A phenylalanine on a loop marks the binding site studied here on the bacterial large ribosomal subunit protein bL21. Beside it lie strands bearing nonpolar side chains, bordered by polar and charged ones. All structures and effects on binding described here were computed by a structure prediction model, and none was measured in the laboratory.

Target sequence: MYAIIEAGGKQHRVTEGERLRIDLRKDLKKGDKVDFDRVLMVGGDNFKVGAPLVEGAVVNAVVTDMGKDGEGVRGEKIRVYKKIRRHGYEKNRGHRQRYTEVRIEKISG

Starting design, a 64-residue minibinder: SDYIVIMRFSDRNLAQAWYLLLQSEGVDVDLDEEKLELRISEEDIEQLSPEVRDVVYKRIKEQQ

The two are predicted to dock like this:
């Protein structure tokens, strides 16, 4: 069973037990419940397509990672080989994408 | 080759949702972001799962 949801203006294909990264939600903490109620499609045993949303469908999730100090999970690791690196100021890299990571617990619909 | 428009949309979210679905079925799908049109080859329609294929054929028929 899978669903296609809209979260943060982006579409995601999800299955139960999957980890999903969405755009950062700073209001959330690890362990918080998140419900995605903008479900565009549900597939598997019964295929349903929304017009635009599948009525009565919801995807339940739990926050698994909010990164260090709740600032979000980075999408990429940077390796510095040898040089003096400039610490550590978001101003120089203020356009880094940060995420809230969740686990998909249940797809209802 | 035989790429055809299978679906047209007025809703970008739904167009993107179908794009993701068709990609997950393993077919080569093209989404025209400006026109909100999905195109696949006629040959690839037969590779879709039965329920998805039936909807695709129904949508093609409705657009004629």
């Amino acid at each position: 069973m899978y669903a296609i949801i809209e979260a943060g203006g982006k579409q995601h294909r999800v299955t139960e037990g999957e980890r999903l990264r969405i755009d950062l939600r700073k209001d959330l903490k690890k362990g918080d419940k998140v419900d995605f109620d903008r479900v565009l499609m549900v597939g598997g045993d019964n295929f349903k397509v929304g017009a635009p949303l599948v009525e009565g469908a919801v995807v339940n999730a739990v926050v698994t990672d909010m990164g260090k100090d709740g600032e979000g999970v980075r999408g990429e690791k940077i390796r510095v080989y040898k040089k003096i690196r400039r610490h550590g100021y978001e101003k120089n890299r203020g356009h880094r994408q940060r995420y809230t990571e969740v686990r998909i617990e249940k797809i209802s619909g | 080759s035989d790429y055809i428009v299978i679906m047209r949309f007025s809703d970008r979210n739904l167009a993107q949702a179908w794009y993701l679905l068709l990609q997950s079925e393993g077919v080569d799908v093209d989404l025209d972001e400006e026109k909100l049109e999905l195109r696949i080859s006629e040959e690839d329609i037969e590779q879709l799962s039965p329920e998805v294929r039936d909807v695709v054929y129904k949508r093609i028929k409705e657009q004629q």

In the starting model, the binder's first helix lay across the target's strands, and its third helix met that phenylalanine, target Phe47. Every mutation below was made in the binder.

## Variant 1: Ala17Lys

Ala17, in the first helix, rested against target Ile4, Leu40 and Met41. Replacing it with lysine was predicted to be strongly deleterious, and no reliable binding pose emerged. A long, charged side chain probably could not fit among these nonpolar residues.

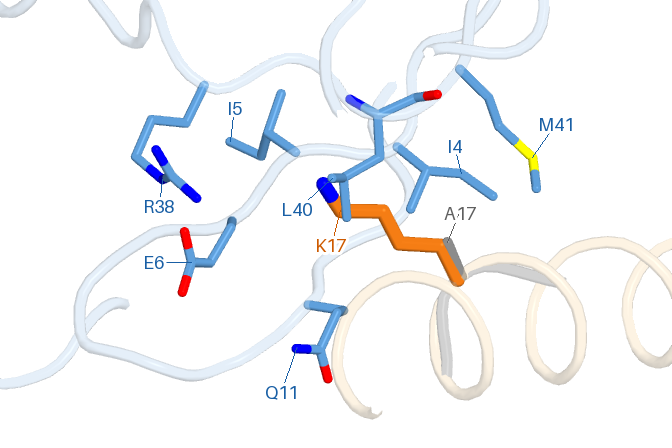
Ala17Lys overlaid on the earlier pose near target Ile4, Leu40 and Met41, with the old side chain gray, the new one orange and target residues blue. Each close-up shows one of several predicted models, with close polar atoms joined by dashes; some don't hold up in repeat predictions, and the text doesn't count them.

## Variant 2: Leu14Ile

Leu14, also in the first helix, only grazed target Leu40, Met41, Val49 and Gly50. The mutation to isoleucine was predicted to be neutral. Ile14 settled against target Leu40 and Pro52 while binder Asn13 lost its contact with that leucine, so gain and loss may have cancelled.

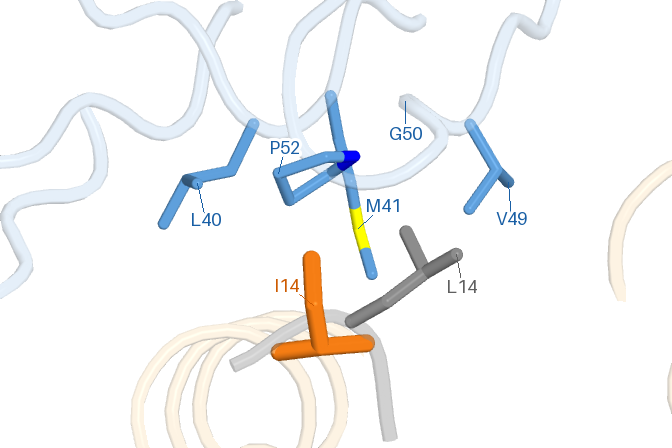
Leu14Ile beside target Leu40, Met41, Val49, Gly50 and Pro52.

## Variant 3: Asp2Ser and Leu14Ile

The same mutation of the loosely placed Leu14 was paired with one at Asp2, a loop residue without lasting target contact. Predicted binding was essentially unchanged. Ser2 also stayed off the interface, Ile14 touched target Pro52, and binder Asn13 again left target Leu40. The starting design remained the best so far.

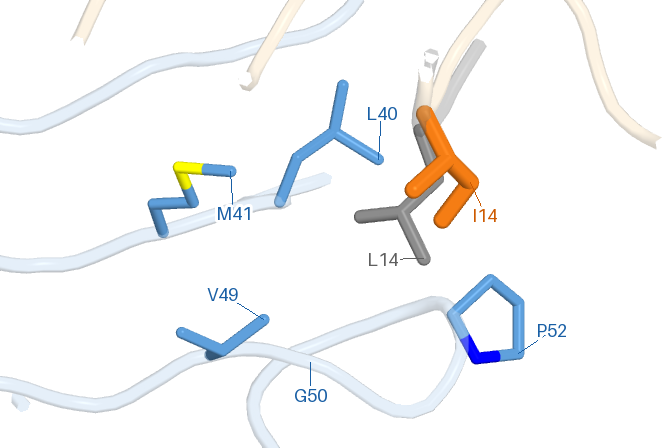
Leu14Ile with target Leu40, Val49 and Pro52 nearby.

## Variant 4: Asp11Tyr and Trp18Phe

Asp11, in the loop before the first helix, brushed target Pro52, and Trp18, within that helix, lay against target Met41, Phe47 and Val49. With both replaced, the design was predicted to bind much more tightly, and it became the best design so far.

Tyr11 packed against target Ala51 and Pro52, while Phe18 kept Met41 and Val49 but no longer reached Phe47. Binder Leu21 gained target Ile4, although Asn13 lost a hydrogen bond and Ala17 lost some packing. An aromatic ring plausibly suited the nonpolar loop better than a carboxylate, and the smaller ring at 18 may have let the helix reseat. Neither mutation was tested alone, so they share the credit.

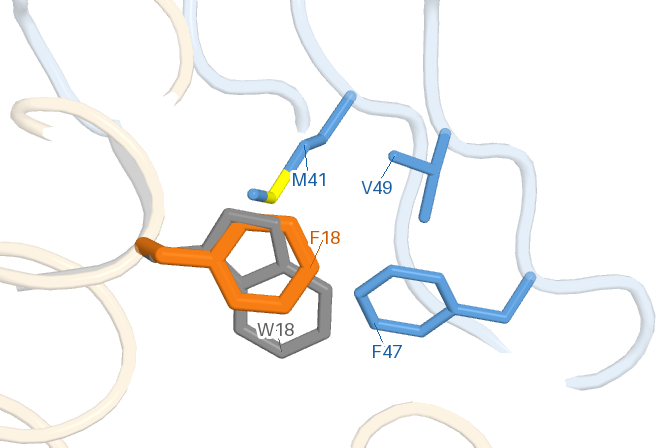
Trp18Phe beside target Met41, Phe47 and Val49.

## Variant 5: Tyr11Asn and Glu51Gln

In the design now carrying Tyr11 and Phe18, the tyrosine covered target Ala51 and Pro52. Glu51, in the third helix, hydrogen-bonded to target Tyr2 and leaned on Phe47. The predicted effect of changing both was strongly negative.

Asn11 retained only Pro52, and Gln51 turned to hydrogen-bond with the backbone of target Gly44 and Asp45. Binder Leu14 and Leu21 also lost packing. The new polar contacts apparently did not make up for the lost nonpolar ones.

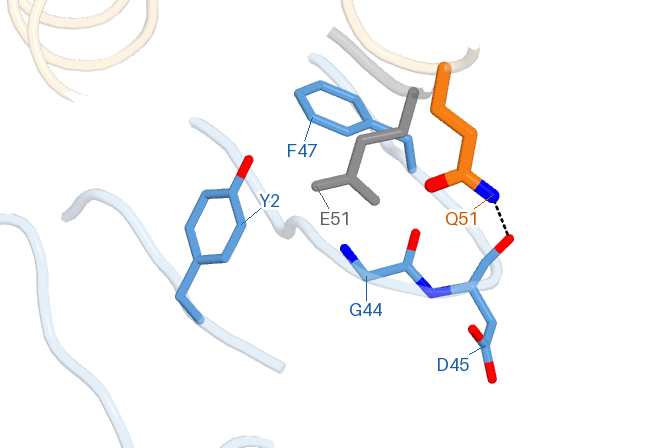
Glu51Gln among target Tyr2, Gly44, Asp45 and Phe47.

## Variant 6: Leu14Arg and Phe18Ile

Leu14 now touched target Val49, and Phe18, a helical turn away, touched both Val49 and Met41. The modelled interface deteriorated sharply with these mutations, leaving no dependable pose. Arginine may have brought charge into a nonpolar patch, or isoleucine may have failed to fill the ring's space.

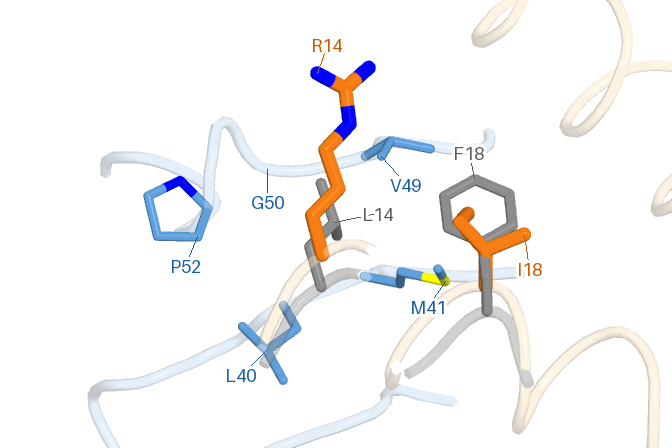
Leu14Arg and Phe18Ile overlaid on the earlier pose near target Leu40, Met41 and Val49.

## Variant 7: Asn13Ala and Leu14Ile

Asn13, early in the first helix, lay against target Leu40 and Pro52, and its neighbour Leu14 against target Val49. Predicted binding was weaker after the double mutation. Ala13 kept only Leu40, while Ile14 spread across Leu40, Val49, Gly50 and Pro52. Farther along, binder Leu21 lost target Ile4 and Met41, which suggests that the helix gained packing at one end at the expense of the other.

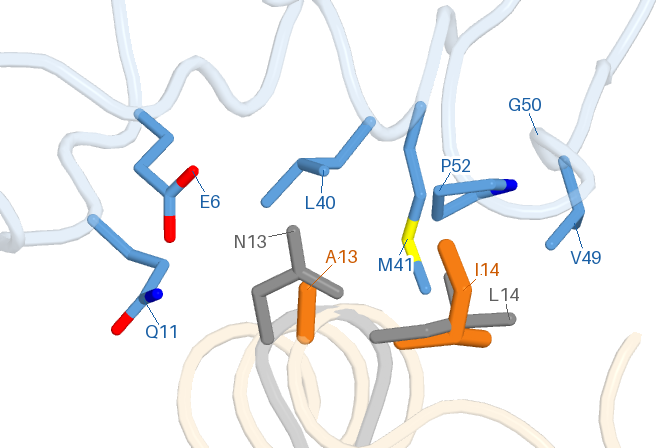
Leu14Ile and Asn13Ala near target Glu6, Leu40, Val49 and Pro52.

## Variant 8: Tyr11Trp and Glu51Ile

These mutations replaced the tyrosine on target Ala51 and Pro52 and the glutamate that met target Tyr2 and Phe47. Together they were predicted to be deleterious. Trp11 kept the tyrosine's partners, and Ile51 touched target Asp45 and Phe47 but could not hydrogen-bond to Tyr2. Losing that bond may have mattered, as may the loss of binder Leu21's contact with target Ile4.

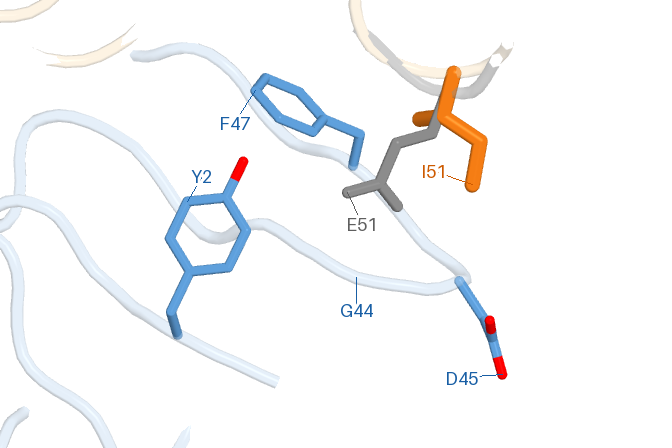
Glu51Ile beside target Tyr2, Asp45 and Phe47.

## Variant 9: Asn13Tyr and Phe18Leu

Before mutation, Asn13 contacted target Leu40 and Pro52, and Phe18 contacted target Met41 and Val49. This variant was predicted to bind far more weakly and could not be placed with confidence. Tyrosine may have been too bulky at 13. As in variant 6, the ring at 18 was also gone, but neither variant isolated that loss.

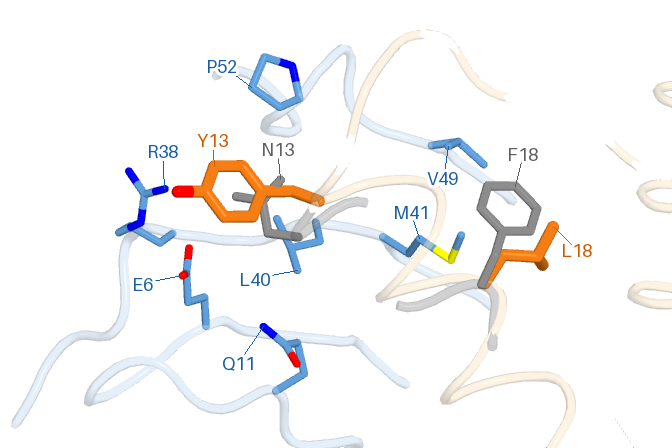
Asn13Tyr and Phe18Leu near target Glu6, Leu40, Met41 and Val49.

## Variant 10: Leu14Ala and Glu51Ser

Two side chains were shortened: Leu14, on target Val49, and Glu51, on target Tyr2 and Phe47. Predicted binding was much weaker, and the pose became uncertain. The small replacements probably fell short of their partners, weakening the hold of both helices at once.

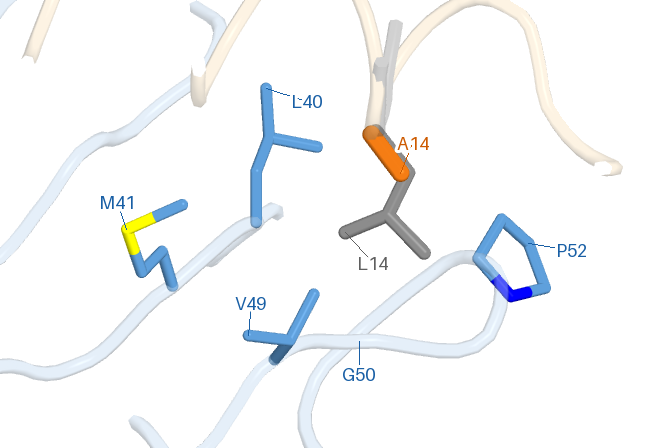
Leu14Ala beside target Leu40, Val49 and Pro52.

## Variant 11: Leu14Ile

Leu14, resting on target Val49, was changed to isoleucine alone, this time with Tyr11 and Phe18 present. The predicted effect was negative. Ile14 reached target Leu40, Val49, Gly50 and Pro52, and binder Ala17 gained target Met41, yet Leu21 lost target Ile4.

Branching next to the backbone may have shifted the helix. A mutation that had been neutral in the starting design was unfavorable in this setting, and it could account for variant 7 without any cost from Asn13Ala.

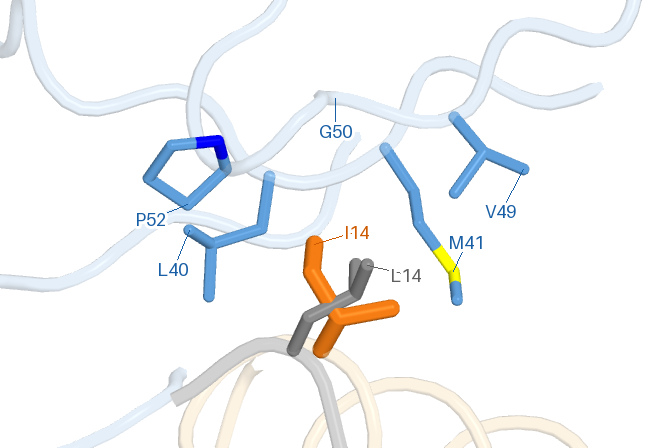
Leu14Ile against target Leu40, Val49, Gly50 and Pro52.

## Variant 12: Leu21Met and Ser24Lys

Late in the first helix, Leu21 nestled among target Tyr2, Ile4 and Met41, while Ser24 lightly touched target Arg13. The pair of mutations was predicted to be highly deleterious, and the model found no convincing pose. Flexible methionine may have fitted less snugly than leucine, and lysine may have been repelled by the arginine.

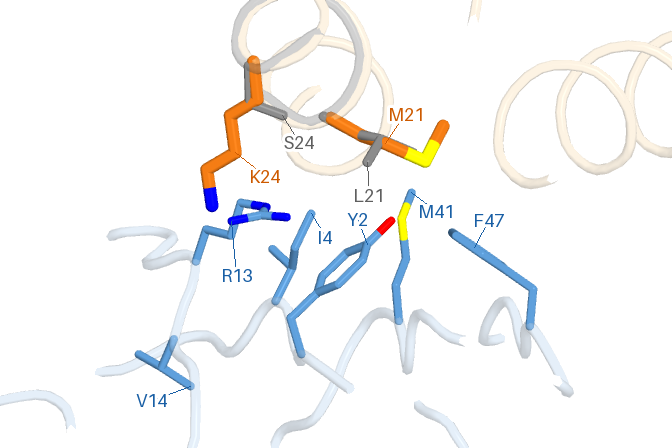
Leu21Met and Ser24Lys overlaid on the earlier pose near target Tyr2, Ile4, Arg13 and Met41.

## Variant 13: Leu14Val

Valine took the place of the leucine that packed against target Val49. The modelled interface deteriorated greatly. Val14 touched target Pro52 instead, and target Ile4 exchanged its contact with binder Leu21 for one with Ala17. Valine branches next to the backbone as isoleucine does, but is shorter, so it may have disturbed the helix while also failing to reach Val49.

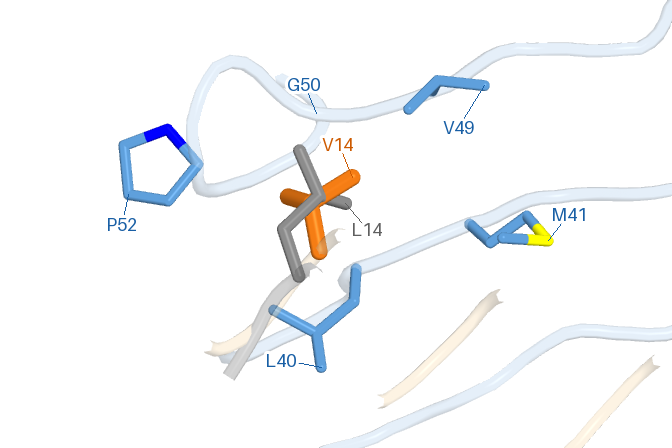
Leu14Val near target Val49, Gly50 and Pro52.

## Variant 14: Leu20Val and Glu51Leu

Leu20, in the first helix, lay along target Gln11, His12 and Arg13, and Glu51 met target Tyr2 and Phe47. With both mutated, predicted binding was far weaker. Val20 only skimmed the strand, and Leu51 touched target Asp45 in place of the glutamate's partners. Binder Val52 gained contact with Phe47, apparently too little to compensate.

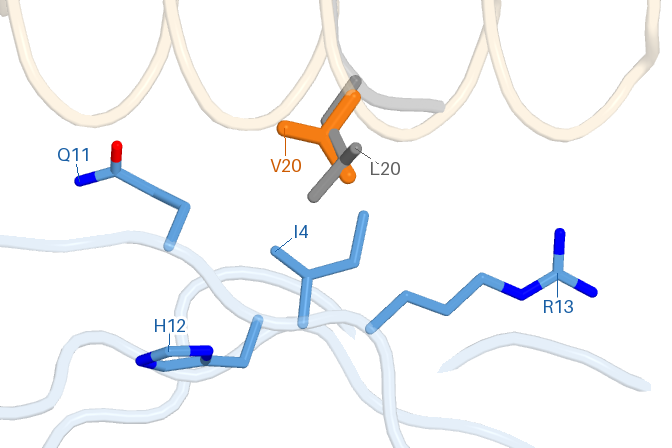
Leu20Val beside target Ile4, Gln11, His12 and Arg13.

## Variant 15: Ala17Ile and Val52Ala

Ala17 sat against target Leu40, and Val52, in the third helix, made glancing contact with target Tyr2 and Phe47. The predicted effect was severely negative, with no trustworthy pose. Taken with Ala17Lys, this suggests little room at position 17 even for a nonpolar side chain, although Val52Ala may have contributed.

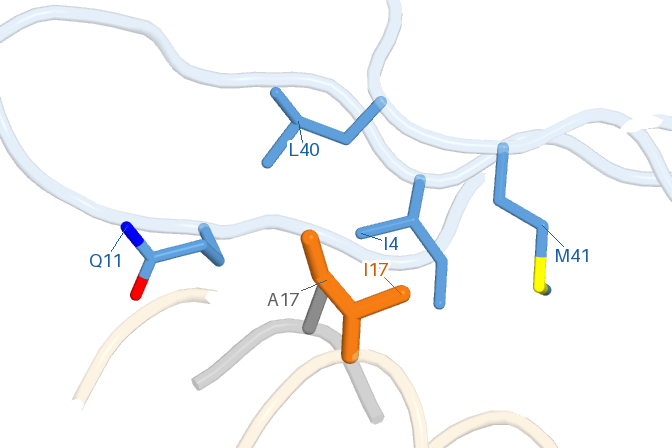
Ala17Ile among target Ile4, Gln11, Leu40 and Met41.

## Variant 16: Gln16Arg

Gln16, in the first helix, both hydrogen-bonded to and packed against target Gln11. Arginine there was predicted to be beneficial, and this variant became the best design so far.

Arg16 kept the packing but lost the hydrogen bond. Binder Ala17 and Leu20 gained target Ile4 as Leu21 lost it, and Ser24 packed against target Arg13. The long side chain may have suited this polar border and let the helix settle differently, though the contacts do not fully explain the gain.

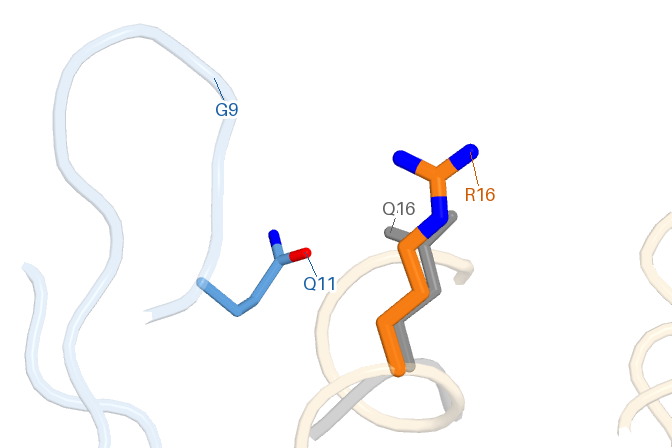
Gln16Arg beside target Gly9 and Gln11.

## Variant 17: Leu36Met and Val55Ala

With Arg16 carried forward, mutations were made at Leu36, a strand residue with no persistent target contact, and Val55, which touched target Phe47 from the third helix. The variant was predicted to bind much more weakly.

Met36 stayed off the interface and Ala55 still touched Phe47, but binder Tyr11 lost target Ala51, and Leu20 lost target Ile4 and His12. Alanine may have covered the ring less well, or either mutation may have altered the binder's internal packing.

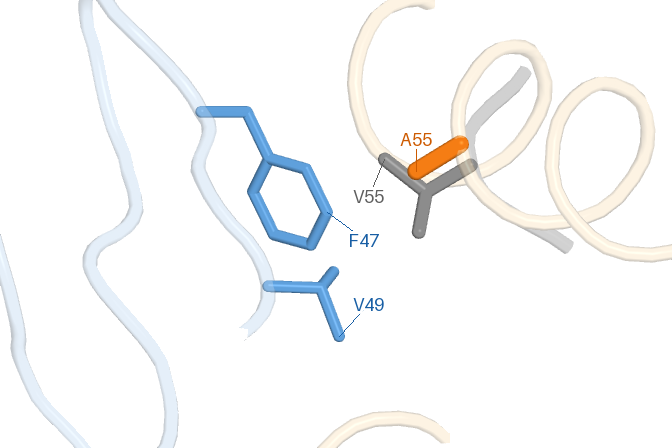
Val55Ala near target Phe47 and Val49.

## Variant 18: Ser24Trp

Ser24 now packed against target Arg13 and formed a hydrogen bond with it. Changing it to tryptophan was predicted to be neutral, so the mutation was not kept. Trp24 lay against the arginine without the hydrogen bond, and binder Leu20 gained Arg13 while losing target Ile4. Contact between the ring and the arginine may have offset those losses.

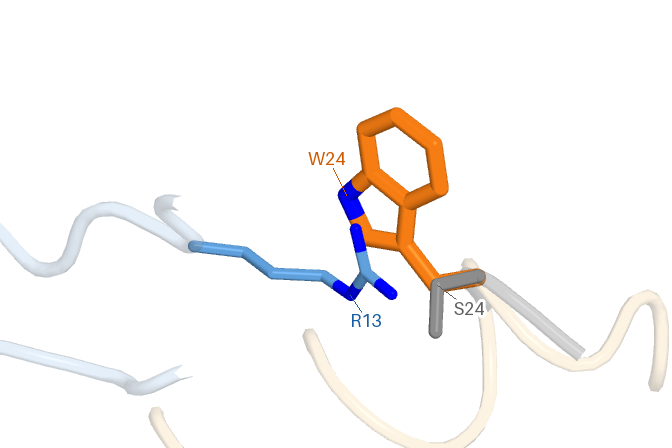
Ser24Trp beside target Arg13.

## The final design

The best design overall was variant 16, carrying Asp11Tyr, Gln16Arg and Trp18Phe. Its predicted binding was much stronger than that of the starting design, and its interface was modelled with confidence.

Final sequence: SDYIVIMRFSYRNLARAFYLLLQSEGVDVDLDEEKLELRISEEDIEQLSPEVRDVVYKRIKEQQ

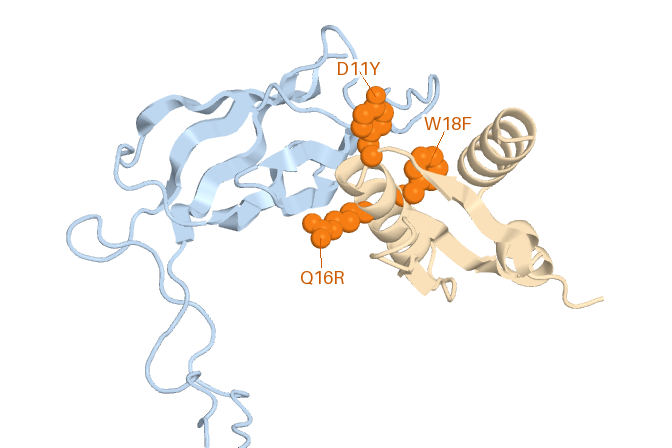
The whole final complex, with the target pale blue, the binder pale orange and the side chains that differ from the start as orange spheres.

## What the target wants from a binder

The predictions favor a helix with a closely fitted nonpolar face. Binder position 17 appears to need a small side chain against target Ile4 and Leu40. Leucine at 14 and phenylalanine at 18 cover target Val49, with the ring also meeting Met41. Leucines at 20 and 21 continue the surface, the first on target Ile4, Gln11 and His12 and the second on target Tyr2, Met41 and Phe47. The evidence for 18, 20 and 21 comes only from paired mutations.

Around that face, the predictions favor tyrosine at 11 over target Ala51 and Pro52 (introduced together with Phe18) and arginine at 16 beside target Gln11. Asn13 lies against target Glu6 and Leu40, and position 24 accepts serine or tryptophan next to target Arg13. In the third helix, Val55 covers target Phe47. Glu51 seems worth keeping, since every variant that replaced it had weaker predicted binding, although each carried another mutation and Glu51 was not among the final model's main contacts.

The predictions argue against bulk or charge at 17, isoleucine or valine at 14 once Tyr11 and Phe18 are in place, and shortening the side chains that reach the target's nonpolar surface. Extra contacts at one position did not guarantee stronger predicted binding, so each mutation is best judged by how the whole helix sits afterward.